# Side-chain changes in a nanobody against Ribonuclease VapC

The target is Ribonuclease VapC from Verrucomicrobiota: MILIDSCIYIEHLRAGRDPAQVFAPYAQRHDLATCGVIRCEVIRGMRTPKARRALADYMDCLLYIPTLNNVWEAAEEVLWQTDRAGFKIPVTDAIIAVCAMKAGGAVLTKDKHFKAIPGLRVFEEFPG

The starting nanobody, numbered sequentially along its chain, is: QVQLQESGGGLVQPGGSLRLSCAASGLTDLAYSASWYRQAPGKERELVATTSRDGSYIQYADSVKGRFTISRDNAKNTVSLQMNSLKPEDTAVYYCNLTLEIKNLFYLYWGQGTQVTVSS

In silico complex, binder last:
């Protein structure tokens, strides 16, 4: 299971590439996933209602990892611990990371903040 | 109750090698992921190497790839970092981290750190 971070979507969109087409080759080898924070971050950047609807429809086809109370509680602990260890991690990145860890998966991202989170599997490119 | 003790730090010349060790006590049949972090004066703590619970995922910081190797001995609850071809920029306090998942919560354990100094 691979949780695709917002920056990966945005990178392809800015280059004029359709994320649905870019990710399609990897969907047979990996369970591709999303969560509420990622959807919010990606969808808010769509310039037209048509583009927004198309991307939302694609993301509805992904595995959805819900942000339940236990995700918030685990993120609270991770953030407290990482602050004491001298790391600055955005709350949204911590939520994304916890969603991936609880699902036994990894995060696909180019954001270096994720490498600072202990126990998280991080890929900068789709594996294998 | 989980306690970590790092060892193996010291002073070494550029190009030299050191082997860091992290011994865990207070663990009972718990699976964990293991990582080494380092912190140079005035900088944030950064990931050096990490290995997953089953060893299927291993990652290194770009600055140490090909020079450092993380390994673990689950029978002794020991995590090691072999550091070869050391450079002055590797000078830092090195910290061991173990991360455990118990009932959907993540418990982070840190050692007190061991100093590595690389200087001519």
């Amino acid at each position: 299971m691979i949780l695709i971070d917002s920056c990966i979507y945005i990178e392809h969109l800015r280059a004029g590439r359709d994320p649905a087409q870019v990710f399609a080759p990897y969907a047979q080898r990996h369970d591709l996933a999303t969560c509420g924070v990622i959807r919010c971050e990606v969808i808010r950047g769509m310039r037209t209602p048509k583009a927004r609807r198309a991307l939302a429809d694609y993301m509805d086809c992904l595995l959805y990892i819900p942000t339940l109370n236990n995700v918030w509680e685990a993120a609270e602990e991770v953030l407290w611990q990482t602050d004491r260890a001298g790391f600055k991690i955005p709350v949204t990145d911590a939520i994304i990371a916890v969603c991936a860890m609880k699902a036994g998966g990894a995060v696909l991202t180019k954001d270096k903040h994720f490498k600072a989170i202990p126990g998280l599997r991080v890929f900068e490119e789709f594996p294998g | 109750q989980v306690q970590l003790q790092e060892s193996g730090g010291g002073l070494v010349q550029p190009g030299g090698s050191l082997r860091l060790s992290c011994a865990a006590s207070g663990l009972t049949d718990l699976a964990y992921s293991a990582s080494w972090y380092r912190q140079a004066p005035g900088k944030e703590r950064e990931l050096v190497a990490t290995t997953s619970r089953d060893g299927s995922y291993i990652q290194y910081a770009d600055s140490v790839k090909g020079r450092f190797t993380i390994s673990r001995d689950n029978a002794k609850n020991t995590v090691s970092l072999q550091m070869n071809s050391l450079k002055p920029e590797d000078t830092a306090v090195y910290y061991c981290n173990l991360t455990l998942e118990i009932k959907n919560l993540f418990y982070l354990y840190w050692g007190q750190g061991t100093q590595v100094t690389v200087s001519s």

Every structure and effect described here comes from computational prediction rather than measurement.

## Variant 1: Y57K, Q59Y

In the binder's CDR2, Y57 lies against target R121, V122 and F123 and hydrogen-bonds to the V122 backbone, while Q59 only grazes V122. With Y57K and Q59Y, the binder is predicted to bind far less tightly than the starting design, which remains the incumbent. The variant has no reliable modelled placement. Losing the tyrosine's ring and hydrogen bond is a plausible cause, although Q59Y may contribute.

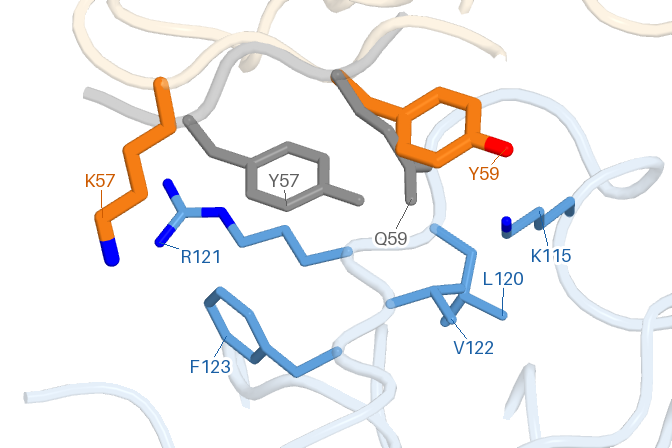
Y57K and Q59Y, laid onto the earlier pose near target R121, V122 and F123, with old side chains gray, new ones orange and target residues blue. In every panel, a dashed line is a polar contact in that particular model; the text counts only contacts that most of the models share.

## Variant 2: S33L, S56D, N97Y, F106M

Binder S33 and S56 brush target G119 and R121, respectively. In CDR3, N97 rests on target P118, and F106 on the helical residues A74, M101 and K102. This variant is expected to bind far more weakly than the incumbent and is discarded. Its position is uncertain, but flexible methionine may fill the helical patch less well than a ring.

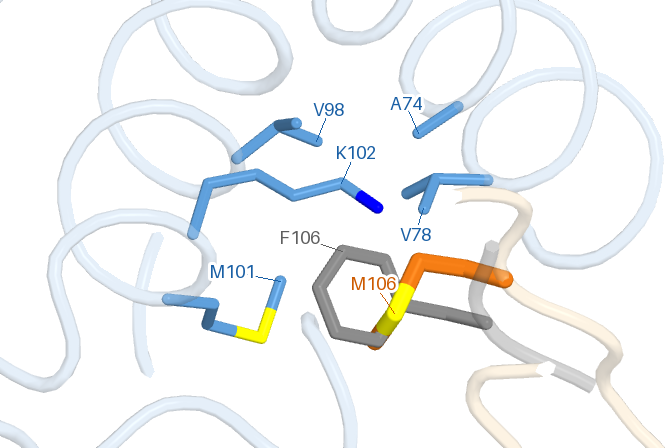
F106M beside target A74, M101 and K102.

## Variant 3: S52G, S56G, E101V, F106M

Binder S52 has no persistent contact, S56 skims target R121, and E101 skims target K102. F106 sits on the helical patch. Carrying these changes, the modelled complex appears far less stable than the incumbent, which stays. No dependable pose emerges. The ring at 106 is again missing, and the glycines may also loosen CDR2.

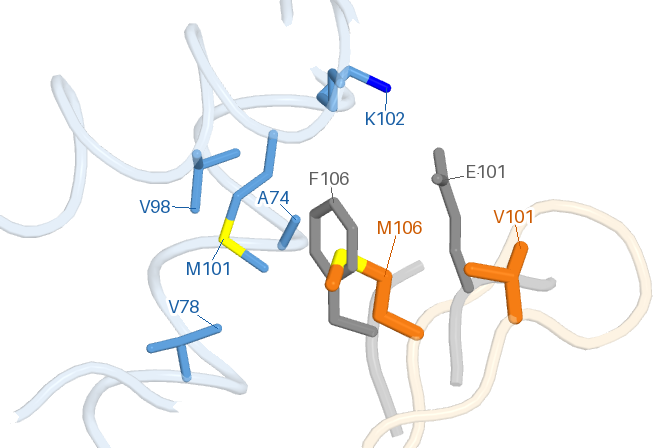
F106M and E101V, laid onto the earlier pose near target A74, M101 and K102.

## Variant 4: S33R, S52D, E101R, F106L

Of these binder positions, only F106 has substantial contact, with target A74, M101 and K102. As a result of the changes, much predicted affinity is lost, and the incumbent stands. The model cannot place the variant with confidence. Leucine may be too small for the patch, and arginine at 101 could repel target K102.

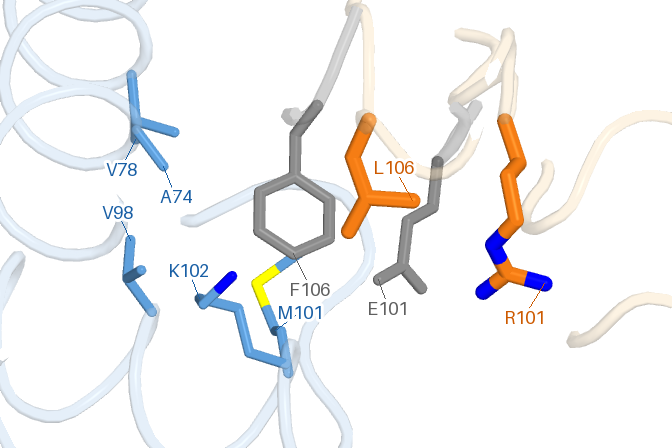
F106L and E101R, laid onto the earlier pose near target A74, M101 and K102.

## Variant 5: Y57T, N104A, L105I

Binder Y57 covers target R121 to F123, N104 lightly touches target N70, A74 and K102, and L105 leans on A74. With these changes, predicted binding is far weaker, so none is kept. The binding geometry is unresolved. Threonine has a hydroxyl but probably lacks tyrosine's reach, and the CDR3 changes may add to the loss.

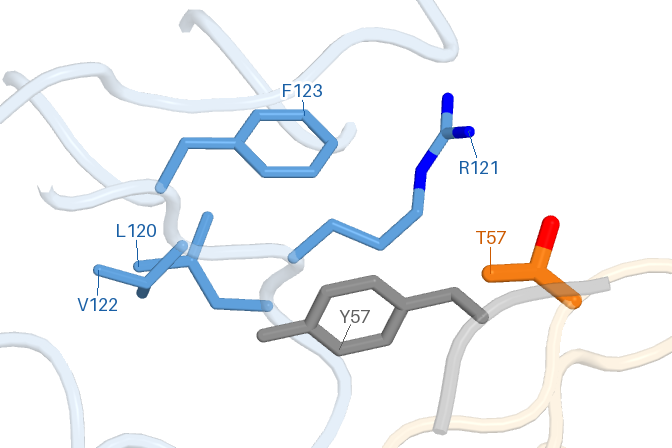
Y57T beside target R121, V122 and F123.

## Variant 6: Y57L, Q59M, N97S, F106M

Binder Y57 and, marginally, Q59 meet target V122, while N97 meets P118 and F106 the helical patch. This variant is computed to bind far less tightly than the incumbent and is dropped. No trustworthy pose results. Two aromatic contacts are replaced together, and hydrophobicity alone may not make up for their shape.

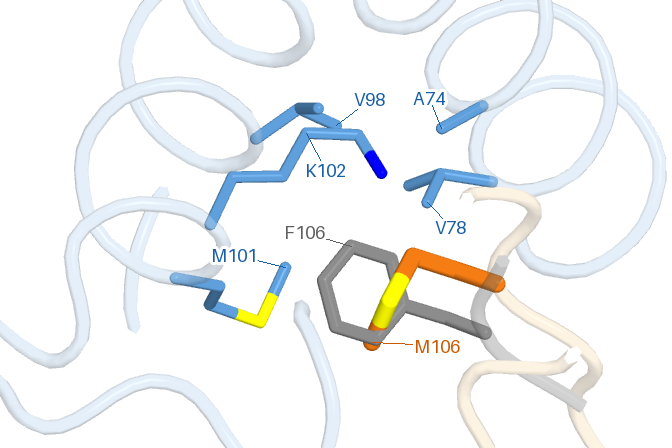
F106M beside target A74, V78, M101 and K102.

## Variant 7: S33N, S56D, N97F

Binder S33 and S56 lie at the fringes of target G119 and R121, and N97 sits against P118. Carrying these changes, the predicted complex is far less stable, leaving the incumbent in place. Its arrangement is uncertain even though Y57 and F106 are retained. Phenylalanine might crowd the P118 loop, but the contacts do not settle the cause.

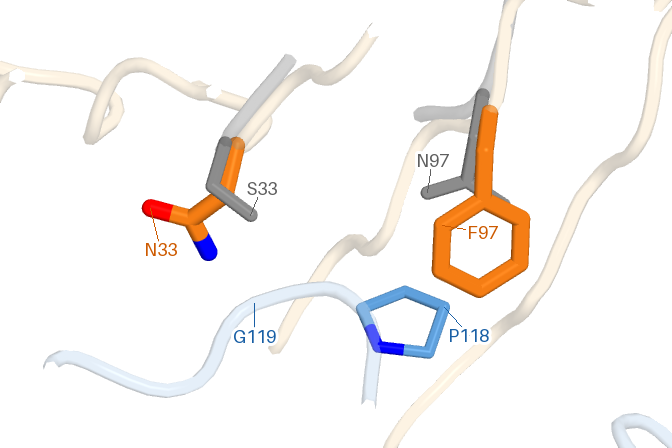
N97F and S33N, laid onto the earlier pose near target P118 and G119.

## Variant 8: S33T, L108F

Binder S33, in CDR1, just reaches target G119, and L108, in CDR3, lies against target Q81 and P118. As a result of S33T and L108F, predicted affinity rises greatly, and this variant becomes the incumbent.

T33 now rests on G119. F108 keeps the leucine's contacts, extends to target V78 and T82, and forms a hydrogen bond from its backbone to Q81. The larger ring probably fills the space between helix and loop better, although its effect cannot be separated from that of S33T.

Elsewhere, binder Y37 leaves target A116 and hydrogen-bonds to the K115 backbone instead. Binder Q59 gains a hydrogen bond to the target's V122 backbone, and R45 loses one to the A85 backbone.

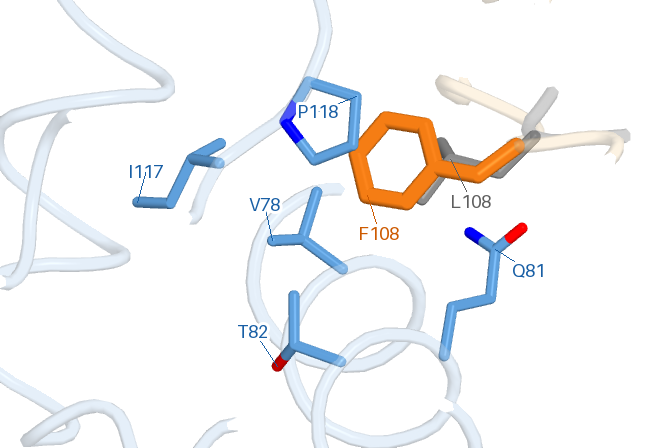
L108F among target V78, Q81, T82 and P118.

## Variant 9: D29G, T33D, T99M

Binder D29 makes no lasting contact, T33 rests on target G119, and T99 on P118 and G119. With these changes, the binder is predicted to bind more tightly, and all are carried into the new incumbent. G29 remains out of contact, D33 keeps G119, and the longer M99 also reaches target M101. That added nonpolar contact may help, but the CDR1 changes could equally be responsible.

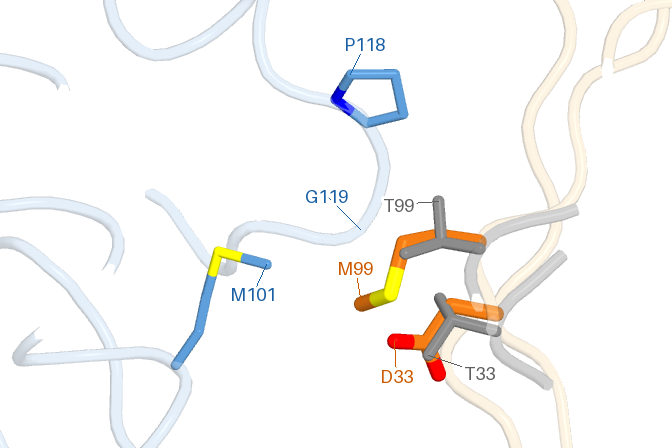
T99M and T33D near target M101, P118 and G119.

## Variant 10: S52D, Y57Q, Q59E, F108M

Binder S52 and Q59 now graze target R121 and V122, respectively. Y57 retains its hydrogen bond to V122, and F108 spans target V78, Q81, T82 and P118. This variant is expected to bind far less tightly than the incumbent and is set aside. It has no well-defined placement, plausibly because flexible chains replace rings at two separate patches.

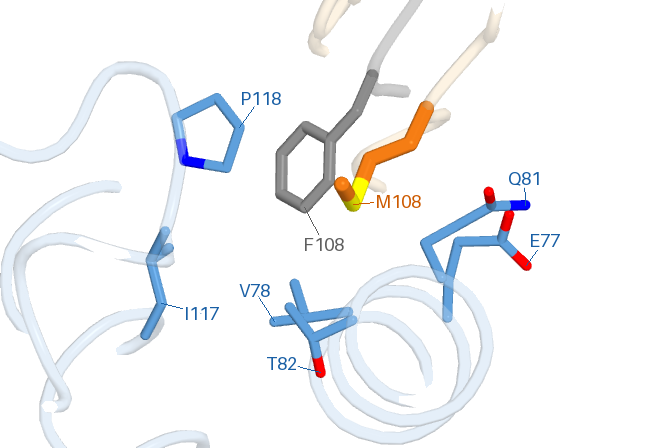
F108M among target V78, Q81, T82 and P118.

## Variant 11: N97F, F108Q

Binder N97 and F108 both touch target P118, with F108 also covering V78, Q81 and T82. Carrying N97F and F108Q, the modelled complex appears far less stable, and the incumbent is retained.

F97 still meets P118. Q108 keeps the contact and backbone hydrogen bond with Q81 and adds a hydrogen bond to T82, but gives up V78 and P118. Binder Y37 also loses its bond to the target's K115 backbone. A new polar bond seems a poor exchange for buried nonpolar surface, though N97F may share the cost.

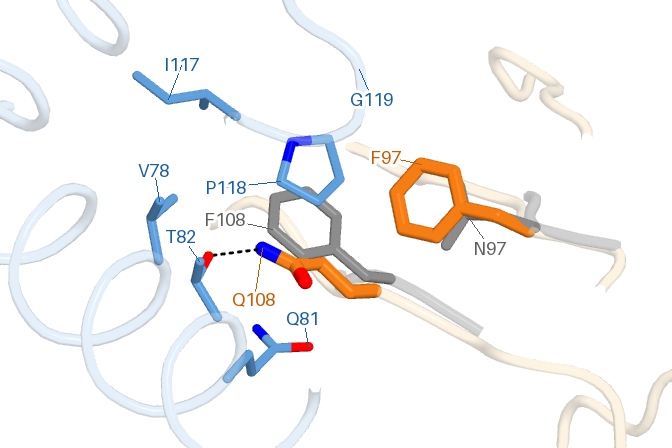
F108Q and N97F near target V78, Q81, T82 and P118.

## Variant 12: N97Y, M99F, Y107T, F108L

Binder N97, M99 and F108 gather around target P118, while Y107 lies against target E77. As a result of these changes, predicted affinity falls steeply, and the incumbent holds. No convincing pose is found. Leucine at 108 was compatible with the starting pose, so crowding by the new rings at 97 and 99, or loss of the E77 contact, may also matter.

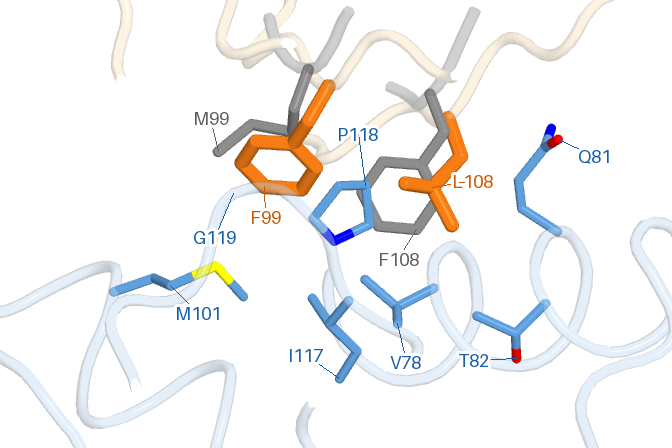
F108L and M99F near target V78, Q81, M101 and P118.

## Variant 13: S56N, Y57N, N97R

In the incumbent, binder S56 hydrogen-bonds to target R121, Y57 to the V122 backbone, and N97 touches P118. With these changes, the binder is predicted to bind far less tightly, and none is adopted. Its placement is doubtful. Asparagine probably cannot match tyrosine's reach, and arginine brings bulk and charge to a nonpolar proline.

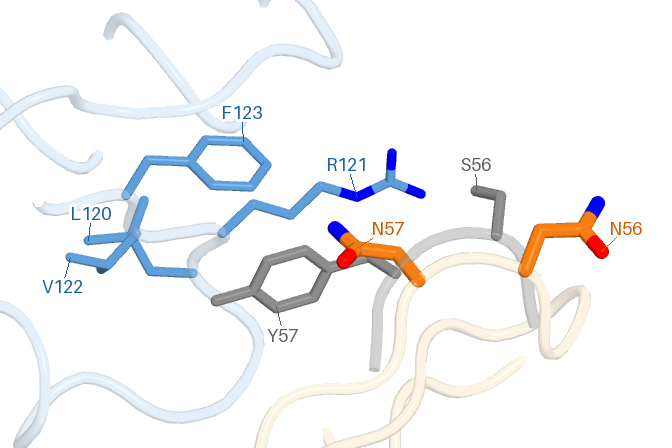
Y57N and S56N, laid onto the earlier pose near target R121, V122 and F123.

## Variant 14: I58T, M99T, N104G, F106Y

Binder I58 has no regular contact, and M99 touches target M101, P118 and G119. The N104 backbone hydrogen-bonds to target K102. F106 covers target A74, V78, M101 and K102, and its backbone bonds to Q81. This variant is computed to bind more tightly than the incumbent and replaces it.

Y106 preserves the ring's contacts and adds a hydrogen bond to the K102 backbone, a plausible source of the gain. G104 keeps its backbone bond, and T58 stays out of contact. T99 gives up target M101, suggesting that this contact is dispensable.

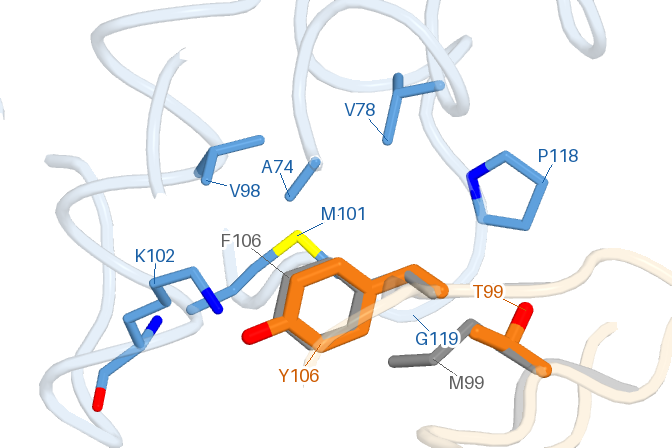
F106Y and M99T near target A74, M101, K102 and P118.

## Variant 15: S56G, Y57F, Y107L

Binder S56 and Y57 hydrogen-bond to target R121 and the V122 backbone, respectively, while Y107 brushes target E77 and Q81. As a result of these changes, much predicted affinity is lost, and the incumbent is unchanged. The pose is unreliable. Both CDR2 hydroxyls disappear, which suggests that a ring at 57 may be insufficient without the hydrogen bonds.

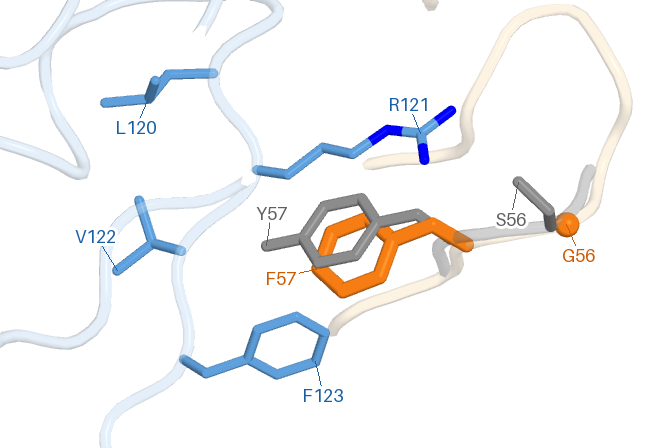
Y57F and S56G, laid onto the earlier pose near target R121, V122 and F123.

## The resulting design

The best design is variant 14: QVQLQESGGGLVQPGGSLRLSCAASGLTGLAYDASWYRQAPGKERELVATTSRDGSYTQYADSVKGRFTISRDNAKNTVSLQMNSLKPEDTAVYYCNLTLEIKGLYYFYWGQGTQVTVSS

It differs from the start by D29G, S33D, I58T, N104G, F106Y and L108F. It is predicted to bind far more tightly, and its interface is modelled with confidence.

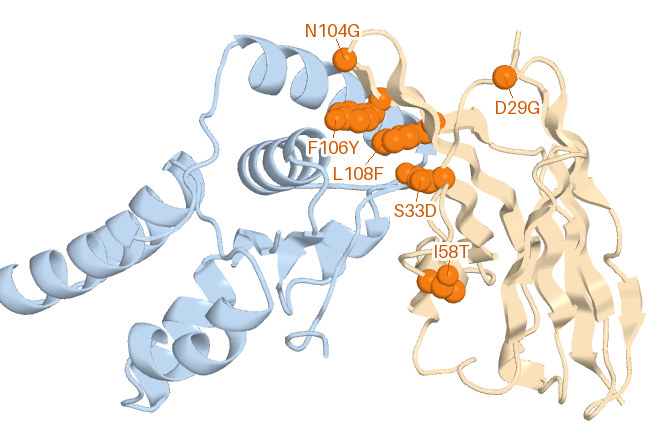
The final complex, with the target pale blue, the binder pale orange and side chains that differ from the start as orange spheres.

## What the predictions favor

The predictions favor aromatic side chains at three binder positions. Phenylalanine at 108 bridges target V78, Q81 and T82 to P118. Tyrosine at 106 covers target A74, V78, M101 and K102 and hydrogen-bonds to the K102 backbone. Tyrosine at 57 lies along target R121 to F123 and bonds to the V122 backbone.

Around target P118 and G119, the favored binder residues are compact: N97, T99 and D33, although methionine is also accommodated at 99. Target R121 receives a hydrogen bond from binder S56 and a salt bridge from D54. Framework residues Y37, R45, L47 and W110, never varied here, complete the interface around target A85, F87, K115 and P118.

The changes to avoid are replacing Y57, S56 or N97 and removing the ring at 106 or 108, since every variant that does so has much weaker predicted binding. Each of those variants carries several changes, so these preferences are inferences from recurring patterns rather than isolated effects.